Side-chain changes in a minibinder against a transglycosylase SLT domain-containing protein

The target is a transglycosylase SLT domain-containing protein from a Deltaproteobacteria bacterium.

Target sequence: MDRATSRGYLHYIHRVFYQYNLPPELAHLPLLESCFDTRADSGSARGMWQFTKTTAEDYGLHVGWLSDDRLNWRKATDSAARYLKKLGKMFDNNWELALAGYNGGPGYMAQEIKSQGTRNFWKLKLRKETHEYVPKFLAMLSVARKRYPELYFQGSPRAWATSS

Starting minibinder sequence: DSLISDPMEQLADYFAELEDTGDSAEDIRKKLKKKYKKLAKKLLKEGGDPQELKHFLIFFKAIIEFI

All structures and changes in binding described here come from computation, not from experiment.

The first round introduces p.Phe59Tyr into the starting binder, and predicted affinity rises. Phe59, in the binder's third helix, lies against Leu138 and Ala139 of the target. Tyrosine keeps these contacts and adds a hydrogen bond to the target's Ser142. The gain plausibly comes from placing a hydroxyl beside a polar partner without giving up the ring's nonpolar contacts. This variant becomes the running best.

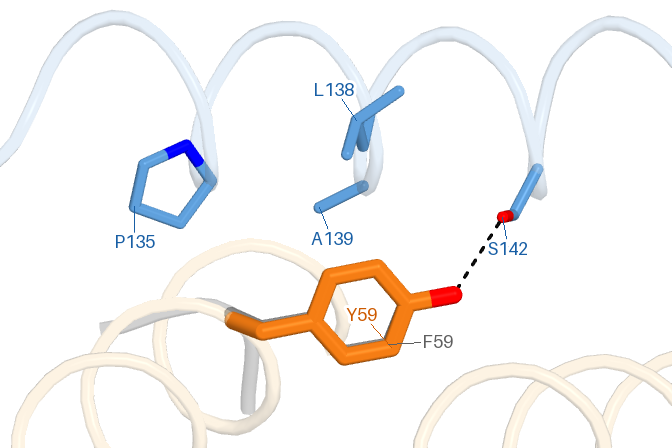
The p.Phe59Tyr site with target Pro135, Leu138, Ala139 and Ser142, showing the old side chain in gray, the new one in orange and target residues in blue. Throughout, dashed lines are the polar contacts of just the one model drawn; the text follows the consensus of the predictions, so the two can differ.

Made on that background, p.Ile63Ser is predicted to weaken binding. Ile63, one helical turn further along, rests against the target's Ala139, which the smaller serine only grazes. Replacing a branched hydrocarbon with a short polar group probably leaves this nonpolar patch poorly covered. Isoleucine stays.

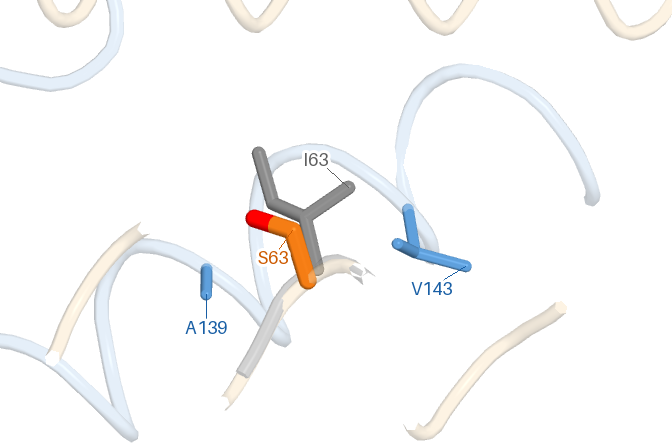
The p.Ile63Ser site with target Ala139 and Val143.

With p.Glu19Leu, predicted affinity falls sharply. Glu19, in the binder's first helix, lies along the target's Lys146 and forms a salt bridge with its Arg147. Leucine still meets Lys146 but loses Arg147. The binder also loses the salt bridge from Asp20 to Lys146 and the hydrogen bond from the Phe66 backbone to Arg147. This broad retreat from the target's basic pair may explain the size of the fall, and the mutation is discarded.

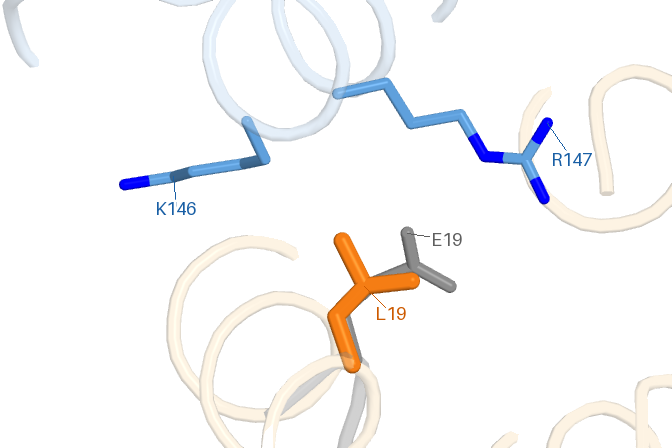
The p.Glu19Leu site with target Lys146 and Arg147.

The next round, p.Tyr59His, underperforms the running best in silico. Histidine retains contact with the target's Ala139, but neither touches Leu138 nor hydrogen-bonds to Ser142. Although it is both aromatic and polar, it seems too short to do the two jobs of tyrosine, which is retained.

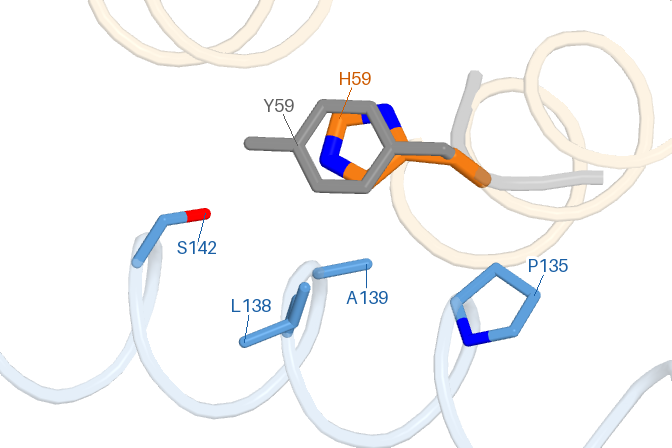
The p.Tyr59His site with target Pro135, Leu138, Ala139 and Ser142.

A binder carrying p.Lys54Ser is more likely to bind, by the model. Lys54, in the third helix, leans against the target's His131, whereas serine forms a hydrogen bond with it. A short hydroxyl-bearing side chain may suit the imidazole ring better than a long, flexible cation. The gain comes despite lost contacts between binder Asp49 and target Lys123, and between binder Ile58 and His131. Ser54 joins Tyr59 in the running best.

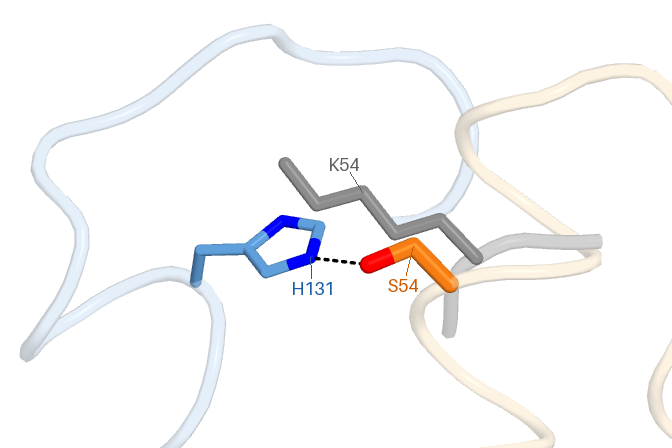
The p.Lys54Ser site with target His131.

At the binder's C-terminus, p.Ile67Asp is expected to reduce affinity. Ile67 touches the target's Val143, and aspartate trades this contact for a salt bridge with Arg147. Meanwhile binder residues Phe15, Glu19 and Asp20 lose their contacts with the target's Lys146. An exposed ion pair competes with water and may not repay the cost of bringing a charge near a nonpolar patch. The mutation is not kept.

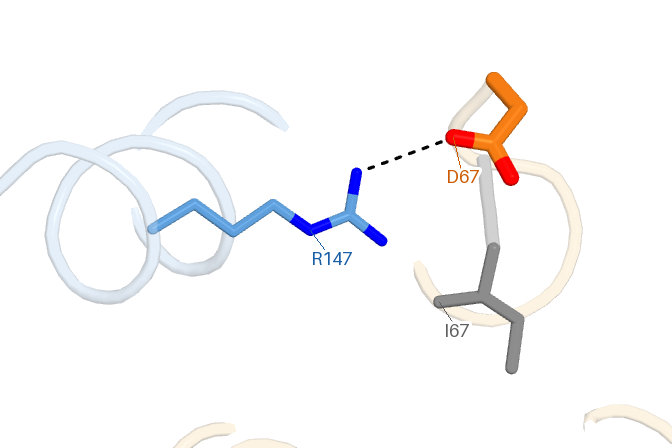
The p.Ile67Asp site with target Arg147, the old binder laid onto the new pose.

The mutation p.Glu19Tyr leaves predicted affinity about the same. The salt bridge to the target's Arg147 disappears, but tyrosine lies against both Lys146 and Arg147, as aromatic rings often do with long cationic side chains. Taken with the leucine result, this suggests that position 19 needs to engage Arg147 but need not be charged to do so. The running best keeps Glu19.

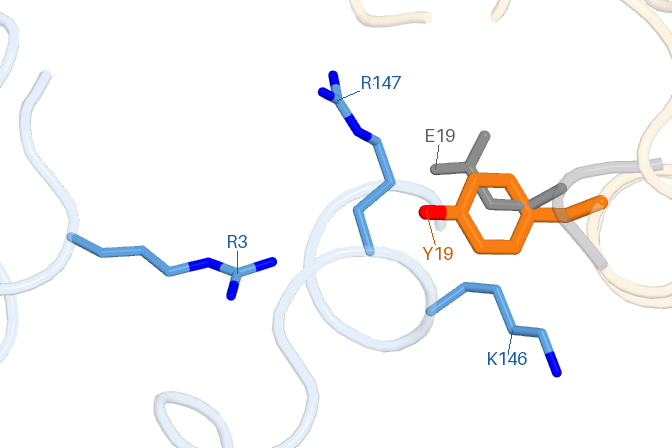
The p.Glu19Tyr site with target Arg3, Lys146 and Arg147.

At the N-terminus, p.Asp1Met makes no clear difference in silico and is not adopted. Asp1 only brushes the target's Asn120, and methionine makes an equally marginal contact with its Ser164. Binder residues Phe15, Glu19 and Asp20 again lose contact with the target's Lys146, this time without evident cost, so those losses alone are unlikely to explain the p.Ile67Asp result.

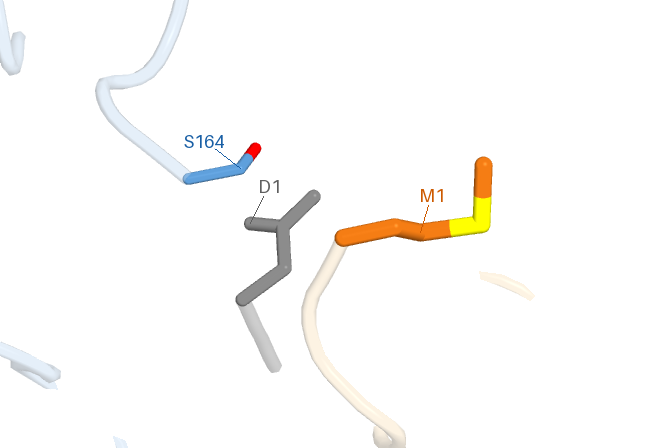
The p.Asp1Met site with target Ser164, the old binder laid onto the new pose.

Predicted affinity falls with p.Phe15Ile. Phe15, in the first helix, covers the target's Val143 and Lys146, whereas isoleucine makes only glancing contact with Ser142 and Val143. Hydrophobicity alone is apparently insufficient here, and the reach and flat face of the ring seem to matter. Phenylalanine remains.

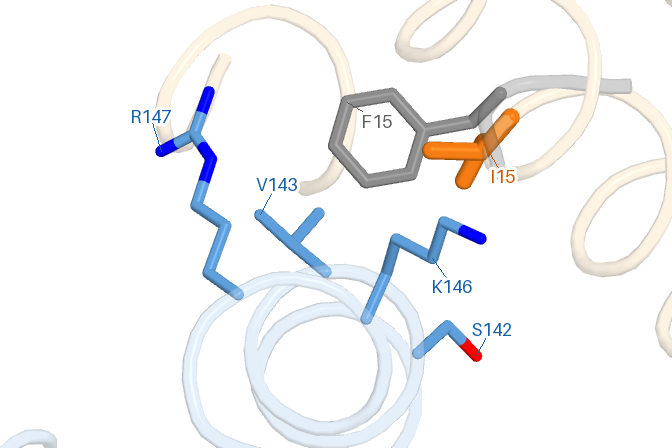
The p.Phe15Ile site with target Ser142, Val143, Lys146 and Arg147.

With p.Asp1Ser, the binder is about as likely to bind as before, by the model. The faint contact of Asp1 with the target's Asn120 gives way to no lasting contact at all. As with methionine, the result suggests that this terminal position contributes little, and the running best is unchanged.

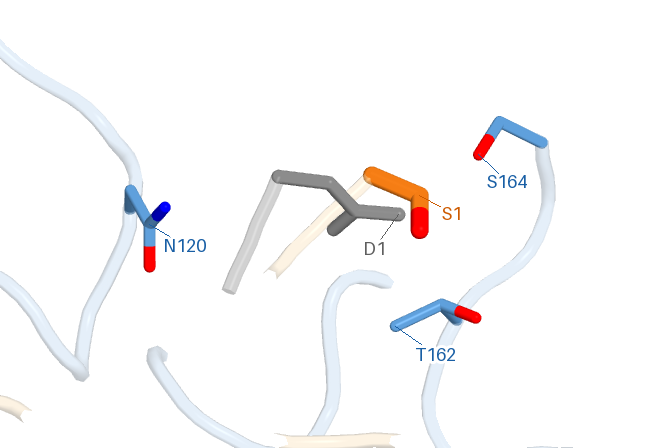
The p.Asp1Ser site with target Asn120, Thr162 and Ser164.

In the following round, p.Asp20Met has essentially no effect on predicted affinity. Asp20, in the first helix, forms a salt bridge with the target's Lys146, while methionine finds no stable partner. The binder's Asp13 pairs with Lys146 instead, which may compensate, since a flexible lysine can reach more than one nearby acid. Asp20 is left in place.

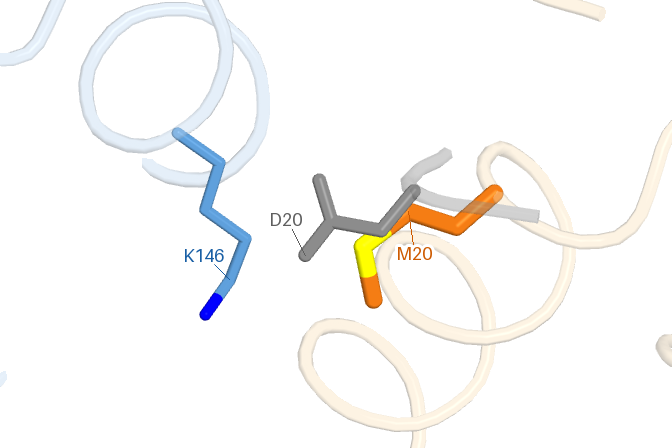
The p.Asp20Met site with target Lys146.

The variant p.Ile67Leu performs on a par with the running best in silico and is set aside. Leucine gives up the contact with the target's Val143, while the neighbouring binder residue Phe66 comes to rest against Arg147. The Val143 contact thus appears dispensable at position 67, and the earlier penalty for aspartate more probably reflects its charge or polarity.

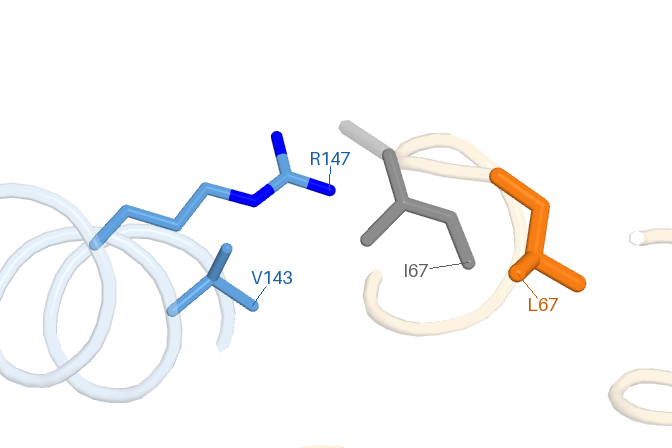
The p.Ile67Leu site with target Val143 and Arg147.

Together, p.Ile4Gln/p.Ala12Ser/p.Ile63Leu/p.Phe66Ile are predicted to strengthen binding. In the N-terminal loop, glutamine gives up the contact of Ile4 with the target's Trp122. In the first helix, Ala12 scarcely reaches the target's Ser142, but serine hydrogen-bonds to it and touches Pro157. In the third helix, Leu63 sits more loosely against the target's Ala139 and Val143 than isoleucine does. Ile66 keeps the contacts of phenylalanine with target Met140 and Val143 and adds Ala139, though the backbone hydrogen bond to Arg147 is lost. Elsewhere, binder Asp6 gains a salt bridge with target Arg158. The new polar bonds and the rearranged nonpolar contacts could each contribute, and no single mutation can be credited. All four enter the running best.

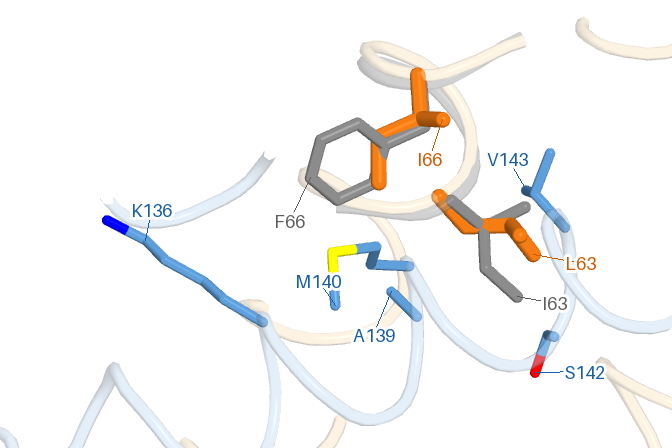
The p.Ile63Leu/p.Phe66Ile sites with target Lys136, Ala139, Met140, Ser142 and Val143.

The combination p.Glu9Tyr/p.Asp20Glu/p.Gln51Trp/p.Tyr59Asp is far less likely to bind, by the model, and is dropped. In the running best, Glu9 touches the target's Ser156, Asp20 pairs with Lys146, and Gln51 hydrogen-bonds to the backbone of Trp122 and Leu124. Tyr59 spans target Leu138, Ala139 and Ser142. The variant cannot be placed reliably on the target, so its contacts are unknown. A charge at the largely nonpolar site of residue 59 and a bulky ring in place of Gln51 are plausible causes, but the four effects cannot be separated.

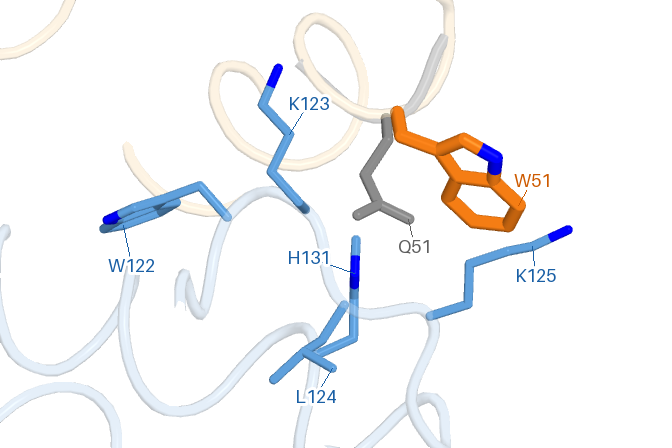
The p.Gln51Trp site with target Trp122, Lys123, Leu124, Lys125 and His131, the variant laid onto the earlier design's pose.

On its own, p.Gln51Ser is expected to reduce affinity greatly. Gln51, early in the third helix, touches the target's His131 in addition to bonding with the backbone of Trp122 and Leu124. Serine keeps only the bond to Trp122. Further away, binder Phe15 loses contact with target Ser142 and Lys146. The length and amide group of glutamine probably anchor this end of the helix in a way that a short hydroxyl cannot, and Gln51 is retained.

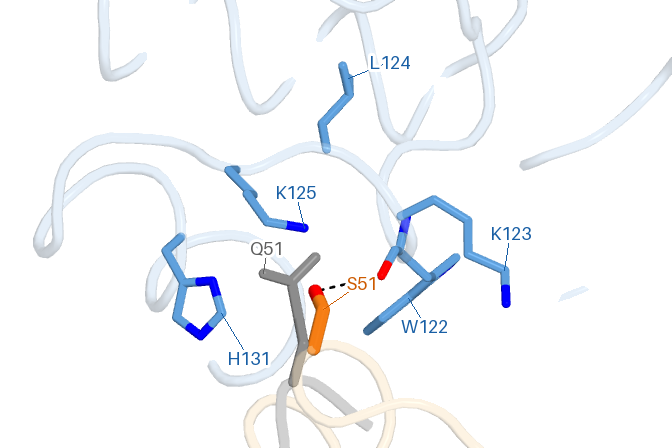
The p.Gln51Ser site with target Trp122, Lys123, Leu124, Lys125 and His131.

The binder with p.Ala16Arg underperforms in silico. Ala16, in the first helix, makes only slight contact with the target's Lys146. Arginine reaches out to hydrogen-bond with the backbone of target Gly155, but the salt bridge between binder Glu19 and target Arg147 is lost. A bulky cation beside the target's basic pair may cost more than the new bond returns. Alanine stays.

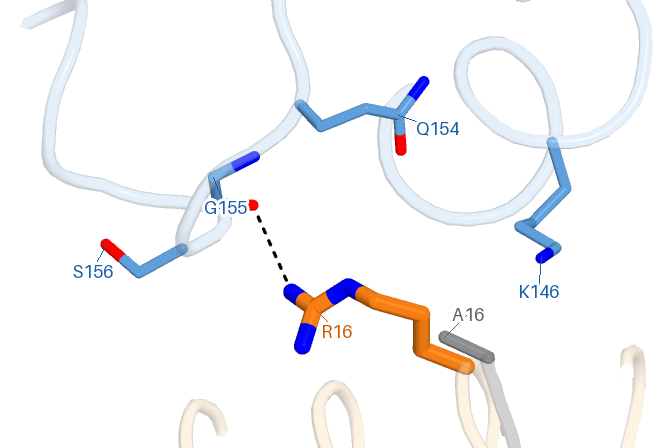
The p.Ala16Arg site with target Lys146, Gln154, Gly155 and Ser156.

Predicted affinity falls with p.Leu3Val/p.Phe15Arg/p.Gln51Asn/p.His55Lys. Neither residue at position 3 holds a contact with the target. Arg15 keeps the contact of phenylalanine with target Val143 but loses Ser142 and Lys146. Asn51 bonds to the backbone of target Lys123 in place of Trp122 and Leu124. In the third helix, His55 lies among the target's Trp122, His131 and Pro135 and hydrogen-bonds to His131; lysine stays in that site but bonds instead to the backbone of Phe121, Trp122 and Leu124. The binder's Ser12 and Asp6 also lose their bonds to target Ser142 and Arg158. The new backbone bonds apparently do not offset these losses, although no one mutation can be blamed, and none is kept.

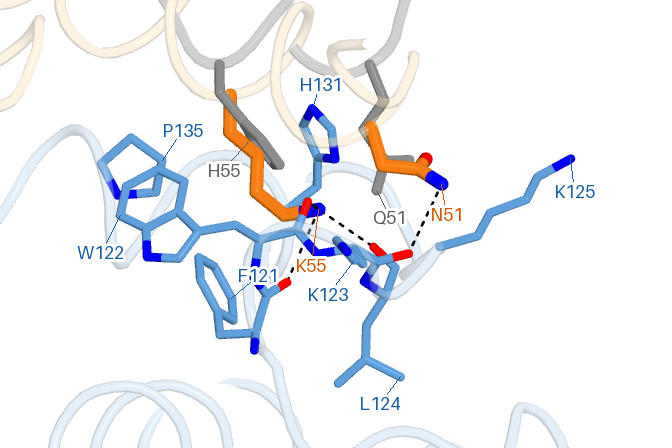
The p.Gln51Asn/p.His55Lys sites with target Phe121, Trp122, Lys123, Leu124, Lys125, His131 and Pro135.

The mutation p.Phe15Asp is predicted to weaken binding severely. Where phenylalanine covers the target's Ser142, Val143 and Lys146, aspartate merely skims Ser142 and Lys146 and forms no salt bridge. The first helix appears to shift, as binder Met8 leaves target Trp122 and binder Ser12 loses its bond to Ser142. As with isoleucine, the missing ring is the likely cause, here perhaps compounded by a charge near Val143. Phe15 is kept.

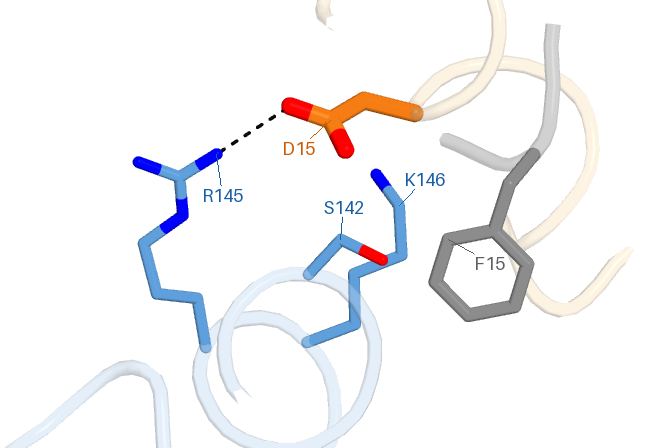
The p.Phe15Asp site with target Ser142, Arg145 and Lys146, the old binder laid onto the new pose.

A binder bearing p.Ile66Trp is less likely to bind, by the model. Ile66 fits against the target's Ala139, Met140 and Val143. Tryptophan keeps Met140 and Val143 and reaches Leu31 but leaves Ala139, and the distant salt bridge between binder Asp6 and target Arg158 disappears. The larger ring may disturb the seating of the binder, though the contacts do not settle the cause. The mutation is not adopted.

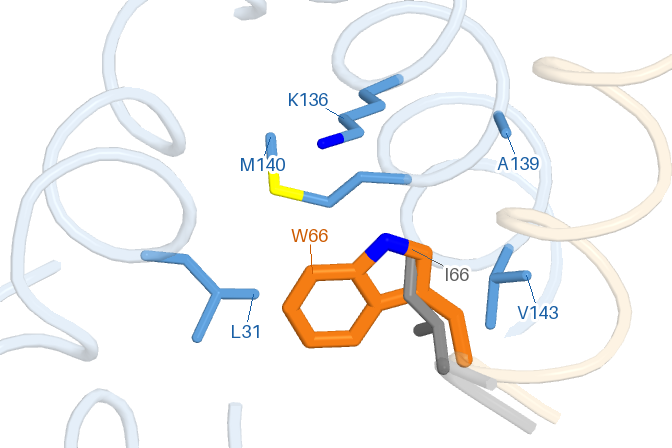
The p.Ile66Trp site with target Leu31, Lys136, Ala139, Met140 and Val143.

The best design overall therefore carries p.Ile4Gln/p.Ala12Ser/p.Lys54Ser/p.Phe59Tyr/p.Ile63Leu/p.Phe66Ile. It far outperforms the starting binder in silico, and its interface is predicted with confidence.

Final minibinder sequence: DSLQSDPMEQLSDYFAELEDTGDSAEDIRKKLKKKYKKLAKKLLKEGGDPQELSHFLIYFKALIEII

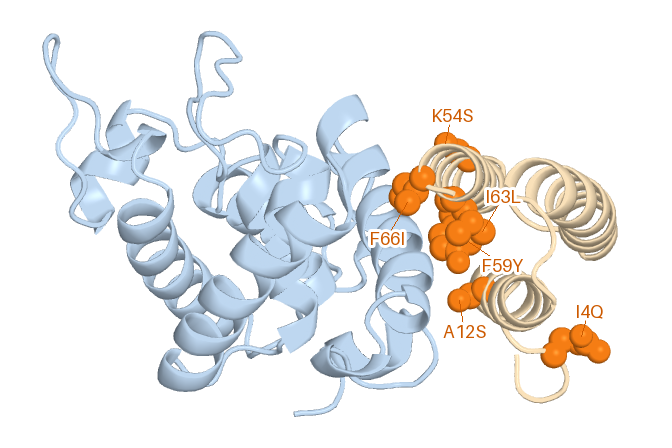
The whole final complex, with the target in pale blue, the binder in pale orange and the side chains that differ from the start as orange spheres.

The predictions favor a binder whose first and third helices cover the target's surface from Pro135 to Val143, with polar contacts on either side. At the centre, they favor an aromatic ring at binder position 15, over target Val143 and Lys146, and tyrosine at 59, which covers Leu138 and Ala139 while bonding to Ser142. Aliphatic side chains suit binder positions 63 and 66, and serine at 12 offers Ser142 another partner, although Ser12, Leu63 and Ile66 are supported only as part of a group. On one side, the preferred residues are glutamine at 51, to reach the target's backbone at Trp122 and Leu124, and serine at 54, which bonds to target His131 alongside the binder's His55. On the other, position 19 should engage target Arg147, through either glutamate or tyrosine.

Binder positions 1 and 20 tolerate the replacements tried, and 67 accepts leucine. The predictions argue against shorter side chains at 15, 51, 59 and 63, leucine at 19, arginine at 16, tryptophan at 66 and aspartate at 67. Added hydrogen bonds are favored where they preserve the surrounding fit, whereas a new bond or salt bridge that displaces established contacts can lower predicted affinity.